# Nanobody variants against a Pasteurellaceae tRNA methyltransferase

The target is tRNA1(Val) (adenine(37)-N6)-methyltransferase from Pasteurellaceae.

Target sequence: MSGFQFKQFNVQHDHCAMKVGTDSILLGAWVALAQVRSVLDMGCGSGLLALMAAQRLSQHYASEQDKNYRISAIEIDPAAAQQAQQNVRRSKWADKIQVVQQDLTAFAADTNARFDLIVANPPYFAAGVACRDLTRQTARYATPENSHLHWLQLAQKMLNPNGRIAFVLPFEAAEQLLQQLEHTALCCTKRTEVITKQGKPPQRLLVEFRLAKSAVRPLTVNEQITIYQRDNRYHQDFIDLTKAFYLKF

Starting nanobody, numbered sequentially along the chain: QVQLVETGGGLVQPGGSLRLSCTASGFTFGKSGMNWVRQAPGKGLEWLSSIYPVFDFILYADSVKGRFTISRDNAKNTLYLQMNSLQPDDTAVYFCAKSKVEGDYRVLAYWGQGTQVTVSS

Here is the predicted structure of the unmutated complex.
């Protein structure tokens, strides 16, 4: 059995190309929930981000009269989508999370749904995905669909006017995406560097986007989170962020 | 080299219509966000509308929503602004602009020379 046990739920990931990893946990714990009642997990894999969102939203609205929220989790791979459905069914939030097996571009084209929060840990799009040196059959491969910019543009289309989009990306990929925002109506409103070990350069960014209301905006909120101290003990940043999820904290 | 050239301005009576065009070169037009902005006499710049790729995602300023329509023809590298129900307050120089990211800001970095629209009885 290949999976991970959290305080309030379990995730099986034997049939997912991407296993439970620190990046998705960081993203799921980091995102802001103010005024969020609808969530989209783009490329959900095992359903981890959707389950984290359900846990946090259930607590966020626990003392309110209106406890309604909904989570949609989209995954193209049949085996991963089935595993996400199983993980959701075993959880306390099965009635709040809908797993949909579908191509993300097709979903965005067909849906009228809009979301207050859209989260993604997108796949790595290596420069070689385009395979520009291959034969003529693959020469037209560099479609927008194989880029972090395309995923951001799909999220933009499905975003409520005051909603948030949140991605976790490798540091270099995130910096490249931020240079491409001119192709979107979005601005970056929060940027958090993830440092795996104290004293090392950041290896990931957590980034938040919102629809721009004007041509010029003030500086993005910038933060840092460190996972390990120099002596390989967990840094307090990571403990504080993730203690609602990890059994050991 | 980015070039943007606006045409289609002129004199029109209140309630009338005009269609502005912006011919673009020096970049991949169909993959770019494009904007219309105006500057009325003695006033600052006012953003009017933007159009972005992937499903032609369109935004309007409240002041023009329902009266103005942004569109584009990617085969002709041309951006359009159809302006209906024009009023004297719409008198301005109208600019086509392309945004770029500088640091943490989106700025309208590339501009045409503008086209004059005058609405007067």

All structures and effects on binding described here are computed, and none has been measured.

## Step 1: G to R at position 33

Binder G33, in CDR1, has no assignable contacts, because the starting design cannot be placed reliably on the target. Arginine is predicted to diminish binding, so the start remains the parent, the design on which the next mutation is made. The variant's placement is also uncertain, leaving no contacts to explain the result.

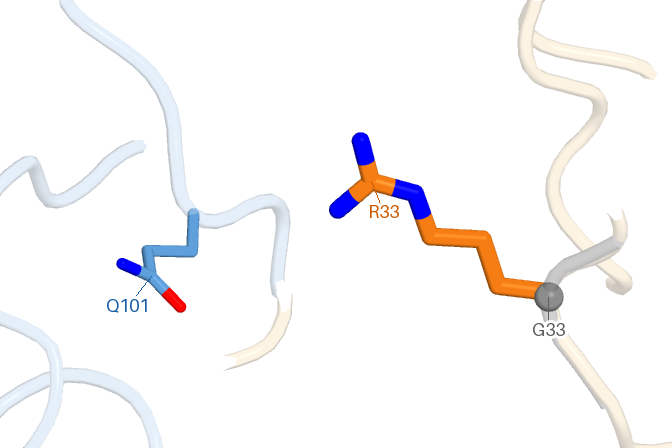
G to R at position 33 with target Q101, the old binder laid onto the new pose (old residue gray, new orange, target blue). Dashes in these pictures mark polar contacts in a single prediction; the text follows the consensus of the predictions, so the two can differ.

## Step 2: F to H at position 55

Binder F55 lies in CDR2, and its partners are likewise unknown. The prediction for histidine is diminished binding, and F55 stays. No dependable pose emerges, so a preference for the more hydrophobic ring is only a guess.

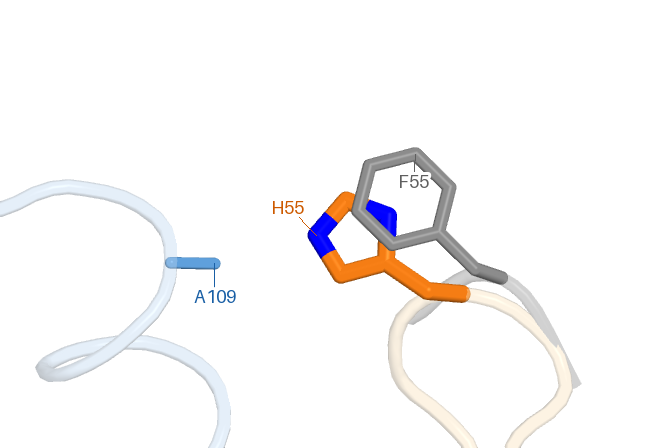
F to H at position 55 with target A109, the old binder laid onto the new pose.

## Step 3: Y to Q at position 105

Binder Y105, a CDR3 aromatic with no established contacts, gives way to a flexible amide. This mutation is predicted to boost binding and is carried forward. The nanobody now has a credible pose, with its Q105 against target R217. A slimmer polar side chain may let the loop settle where a ring fits poorly.

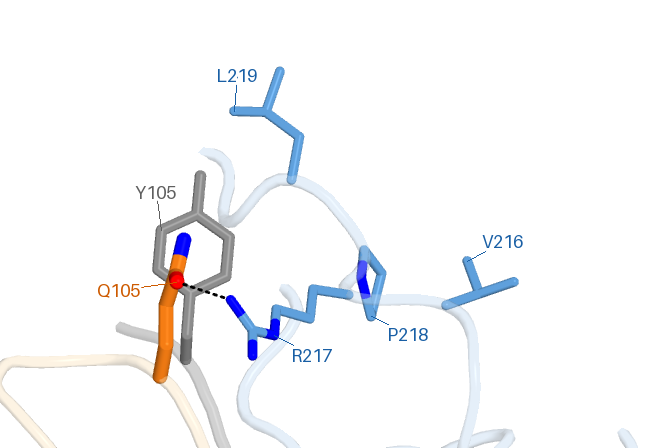
Y to Q at position 105, with target V216, R217, P218 and L219.

## Step 4: V to F at position 54

In the Q105 parent, V54 of CDR2 rests against Q153 on a target helix. Phenylalanine is predicted to diminish binding sharply, and the parent keeps valine. The variant has no reliable pose to inspect. Possibly the larger side chain cannot be accommodated as this parent sits on the target.

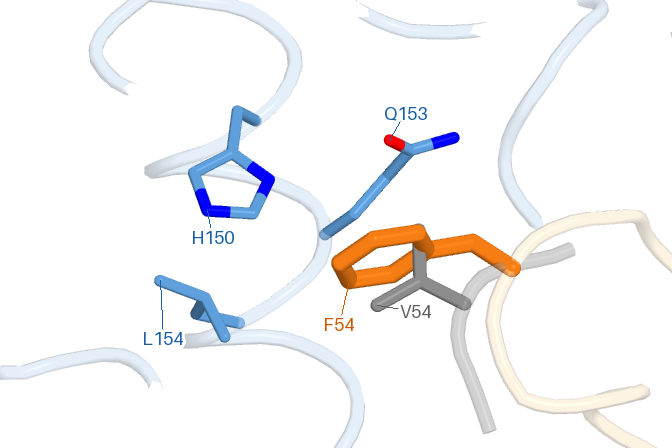
V to F at position 54, with target H150, Q153 and L154.

## Step 5: R to Y at position 106

Binder R106, in CDR3, hydrogen-bonds to the backbone of target T184 and L186 and touches A185. Tyrosine leaves predicted binding about the same and is not adopted. Its ring lies against target E182 and R217, and this packing may roughly compensate for the lost hydrogen bonds.

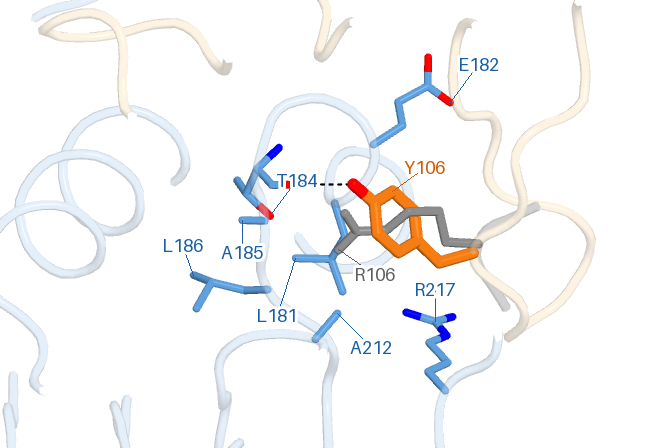
R to Y at position 106, with target E182, T184, A185, L186 and R217 among the residues drawn.

## Step 6: K to V at position 100

Binder K100, also in CDR3, only grazes target E182. With valine, modelled binding is greatly diminished, so lysine stays. The pose becomes uncertain, which so faint a contact hardly explains. Lysine's charge may matter near the acidic E182, or a β-branched residue may distort the loop.

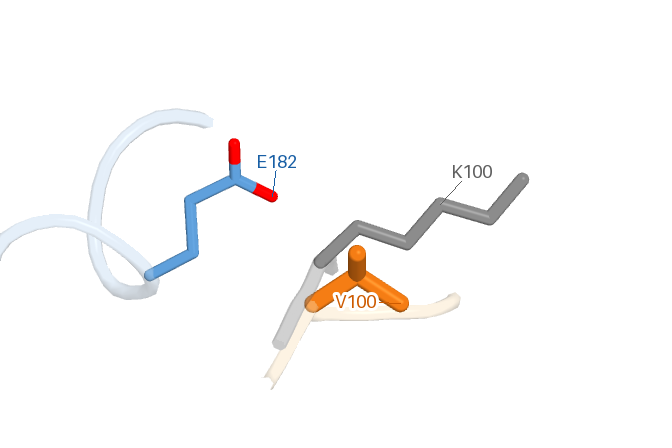
K to V at position 100, with target E182.

## Step 7: R to P at position 106

Proline replaces binder R106, removing the side chain that touches target A185 and bonds to the backbone of T184 and L186. The mutation is predicted to boost binding strongly, and this variant becomes the parent. P106 sits against C187 on a target strand. Since arginine and tyrosine fare alike, the likely advantage is particular to proline: its ring restricts the backbone and may hold CDR3 in a shape that fits.

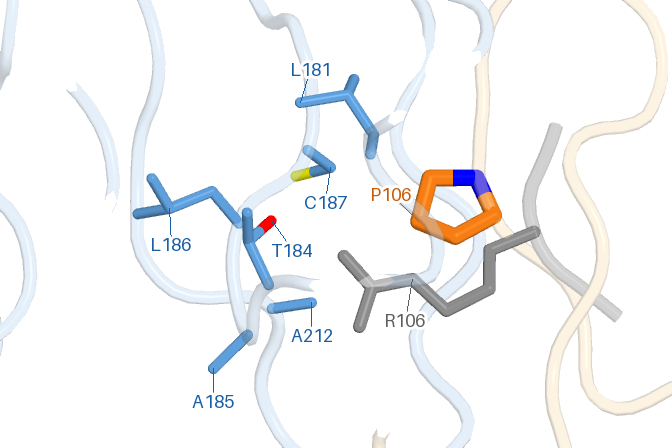
R to P at position 106, with target L181, T184, A185, L186, C187 and A212.

## Step 8: V to F at position 54

In the parent carrying Q105 and P106, binder V54 still contacts target Q153. Phenylalanine is predicted to boost binding here, and it is kept.

The ring spans target H150, Q153 and L154, probably burying more of the helix than valine can. Elsewhere, binder W47 and L108 gain contact with target A215, and binder Q105 with P218. Binder K31 loses a backbone hydrogen bond to target H183, and binder F55 leaves A108 and L154. The parents in steps 4 and 8 differ only at position 106, which suggests that CDR3 influences how much room CDR2 has.

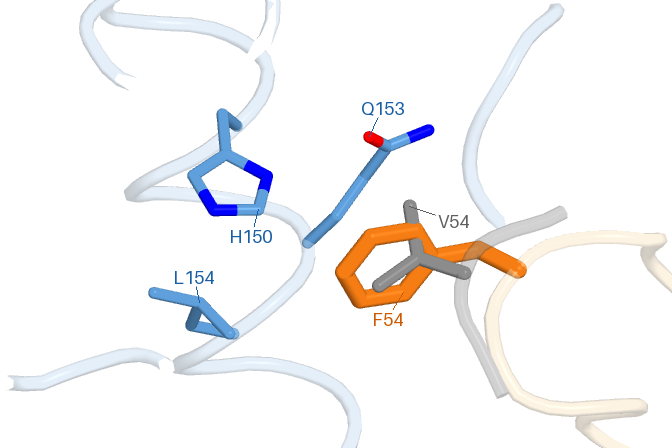
V to F at position 54, with target H150, Q153 and L154.

## Step 9: F to W at position 55

Binder F55 now lies against target A109 and K157. Tryptophan diminishes predicted binding and is set aside.

The larger ring keeps those partners and adds target A108 and L154. Binder K98 and D104 form salt bridges with target E182 and R191, respectively, and binder K31 regains its bond to H183. However, binder Y52 loses its packing with target H183, V101 its packing with E182, and E102 its backbone bond to R217. The extra bulk may shift the nanobody, trading useful contacts for less useful ones.

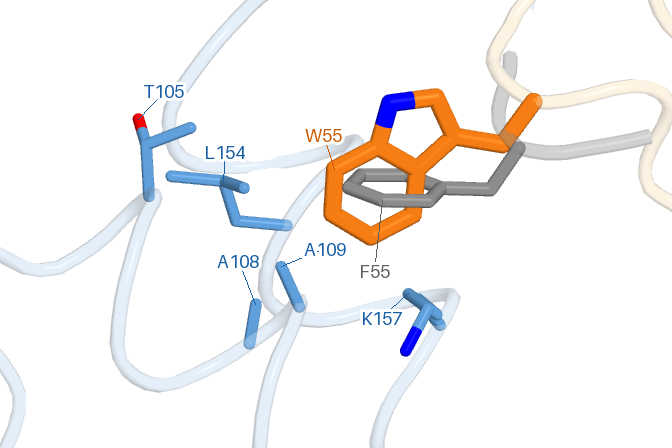
F to W at position 55, with target T105, A108, A109, L154 and K157.

## Step 10: F to Y at position 55

This mutation adds a hydroxyl to binder F55, the ring touching target A109 and K157. Binding is predicted to diminish, and the parent is unchanged.

Y55 retains only K157. CDR3 also rearranges: among other changes, binder D104 gains a salt bridge to target R191, and the backbone bond to target R217 passes from binder E102 to P106. A hydroxyl probably suits the nonpolar A109 poorly. Histidine, tryptophan and tyrosine all bring a polar group, and all trail phenylalanine.

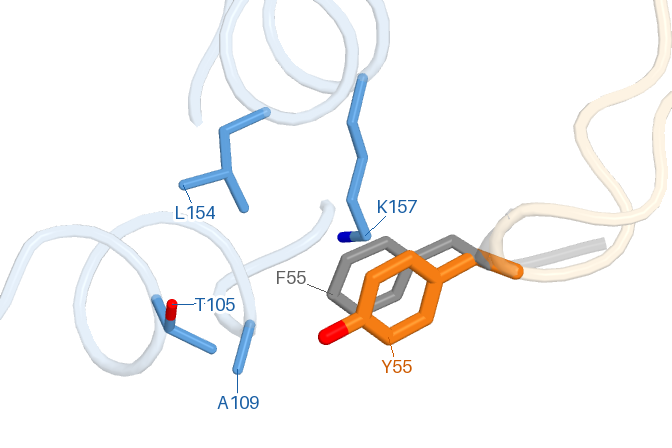
F to Y at position 55, with target T105, A109, L154 and K157.

## Step 11: P to L at position 106

In the current parent, binder P106 nestles against target L181 and C187. Leucine is predicted to diminish binding severely, so proline remains.

L106 touches target L181, E182 and L186, and its backbone bonds to R217. Other CDR3 contacts appear, but in CDR2, Y52 loses its packing with target H183 and its bond to T184, and F55 leaves target A109. Hydrophobicity alone seems insufficient at position 106, consistent with proline shaping the loop.

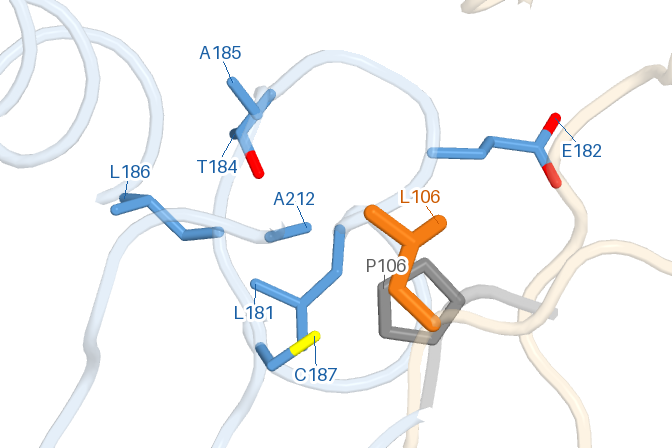
P to L at position 106, with target L181, E182, L186 and C187 among the residues drawn.

## Step 12: F to P at position 54

Binder F54 covers target H150, Q153 and L154. Proline in its place diminishes computed binding and is dropped. P54 reaches only Q153, while binder F55 exchanges target A109 for L154. Reduced coverage of the helix is the likely cost, perhaps alongside an unsuitable backbone constraint.

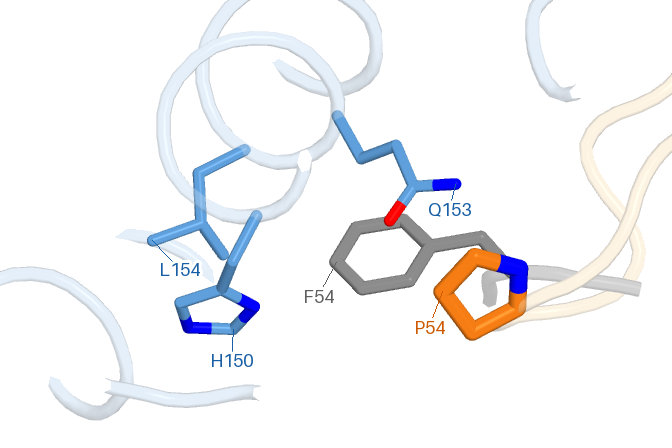
F to P at position 54, with target H150, Q153 and L154.

## Step 13: F to I at position 54

Isoleucine puts a branched aliphatic chain where binder F54 meets target H150, Q153 and L154. It is predicted to diminish binding, and F54 is retained.

I54 contacts Q153 alone, and binder Q105 loses target P218. Gains elsewhere, including a salt bridge from binder K98 to target E182, apparently do not compensate. With P106 present, valine, proline and isoleucine all seem to lack the reach of the aromatic ring.

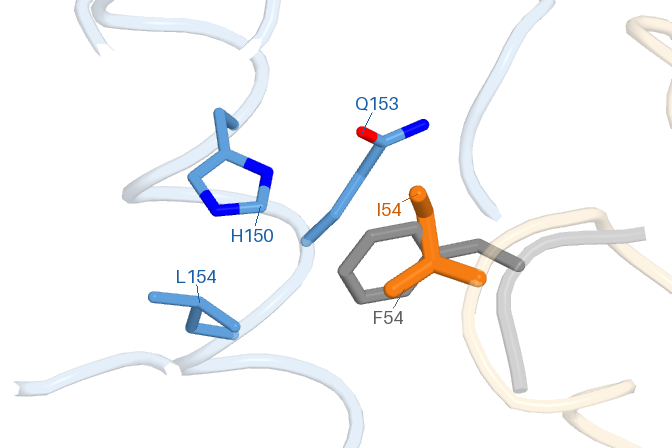
F to I at position 54, with target H150, Q153 and L154.

## Step 14: L to F at position 108

Binder L108, late in CDR3, touches A215 in a target loop. Phenylalanine makes little difference to predicted binding, so the parent keeps leucine. F108 meets the same alanine, while binder F55 gains target L154 and binder D104 pairs with R191, without evident benefit. The small alanine probably offers little extra surface for a larger side chain.

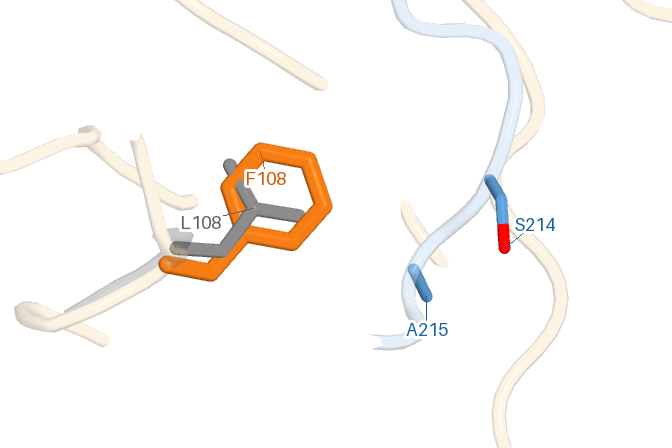
L to F at position 108, with target S214 and A215.

## Step 15: D to N at position 104

Binder D104, in CDR3, lies against target L178 and hydrogen-bonds to Q179, with its negative charge close to that of E175. Predicted binding holds steady with asparagine, and D104 stays. N104 preserves the packing and hydrogen bond without the like-charge pairing. That repulsion may be mild, or offset by the nearby target R191, which pairs with D104 in several variants.

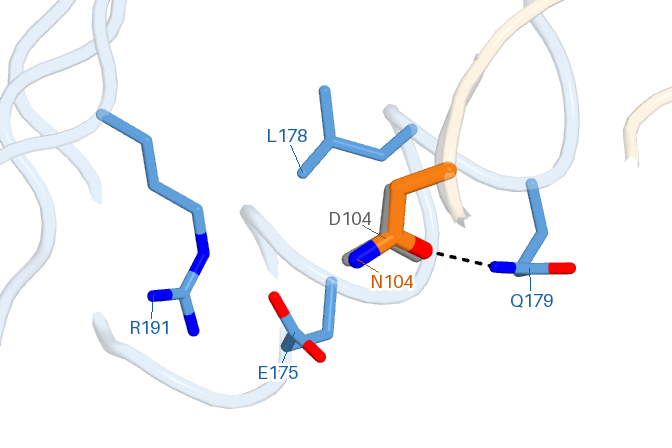
D to N at position 104, with target E175, L178, Q179 and R191.

## Step 16: V to Y at position 101

Binder V101, in CDR3, sits among target Q179, L181 and E182, and its backbone hydrogen-bonds to E182. Tyrosine is predicted to diminish binding greatly and is not carried forward. The variant cannot be placed with confidence. A plausible reason is that the ring overfills a space suited to valine.

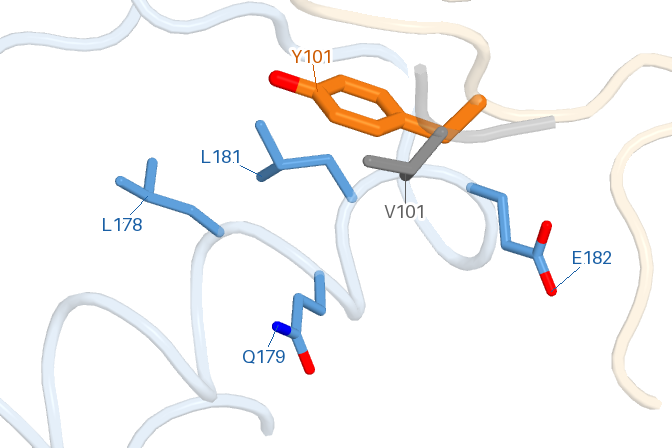
V to Y at position 101, with target L178, Q179, L181 and E182.

## The final design

The best design is the one from step 8, combining V to F at position 54, Y to Q at position 105 and R to P at position 106. Together these are predicted to boost binding greatly over the start, and the interface is modelled with confidence.

Final nanobody: QVQLVETGGGLVQPGGSLRLSCTASGFTFGKSGMNWVRQAPGKGLEWLSSIYPFFDFILYADSVKGRFTISRDNAKNTLYLQMNSLQPDDTAVYFCAKSKVEGDQPVLAYWGQGTQVTVSS

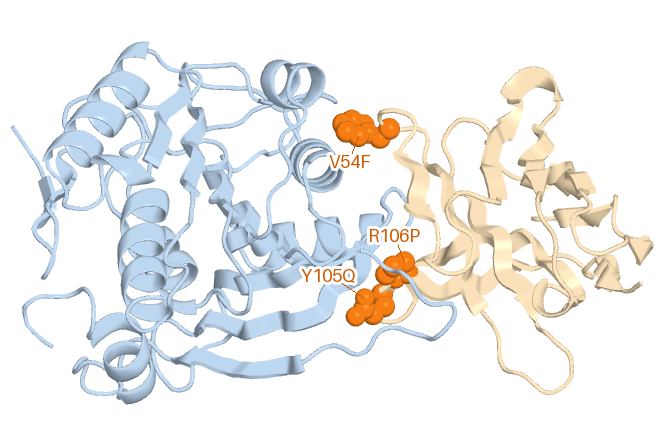
The final complex, with the target pale blue, the binder pale orange and the side chains that differ from the start as orange spheres.

## What this target wants from a binder

In CDR3, the predictions favor compact valine at 101, glutamine at 105 and proline at 106. Binder V101 and P106 both meet target L181, while binder Q105 hydrogen-bonds to target T220 and the backbone of C188. Lysine is preferred to valine at 100 despite minimal contact. Position 104 accepts aspartate or asparagine, and 108 leucine or phenylalanine.

In CDR2, they favor phenylalanine at 55, against target A109 and K157, and at 54, across target H150, Q153 and L154. The benefit of F54 appears with P106 and reverses with R106. Other aromatic and hydrophobic binder residues complete the modelled interface, though none was varied: Y52 on target H183 to A185, F57 and L59 around target L211, and framework W47 on target K213 to A215.

The predictions argue against tyrosine at 101 or 105, replacing proline at 106, smaller side chains at 54 once P106 is present, larger or more polar rings at 55 and, without a clear structural reason, arginine at 33. Overall, they favor a well-shaped CDR3 and closely fitting nonpolar side chains over added salt bridges.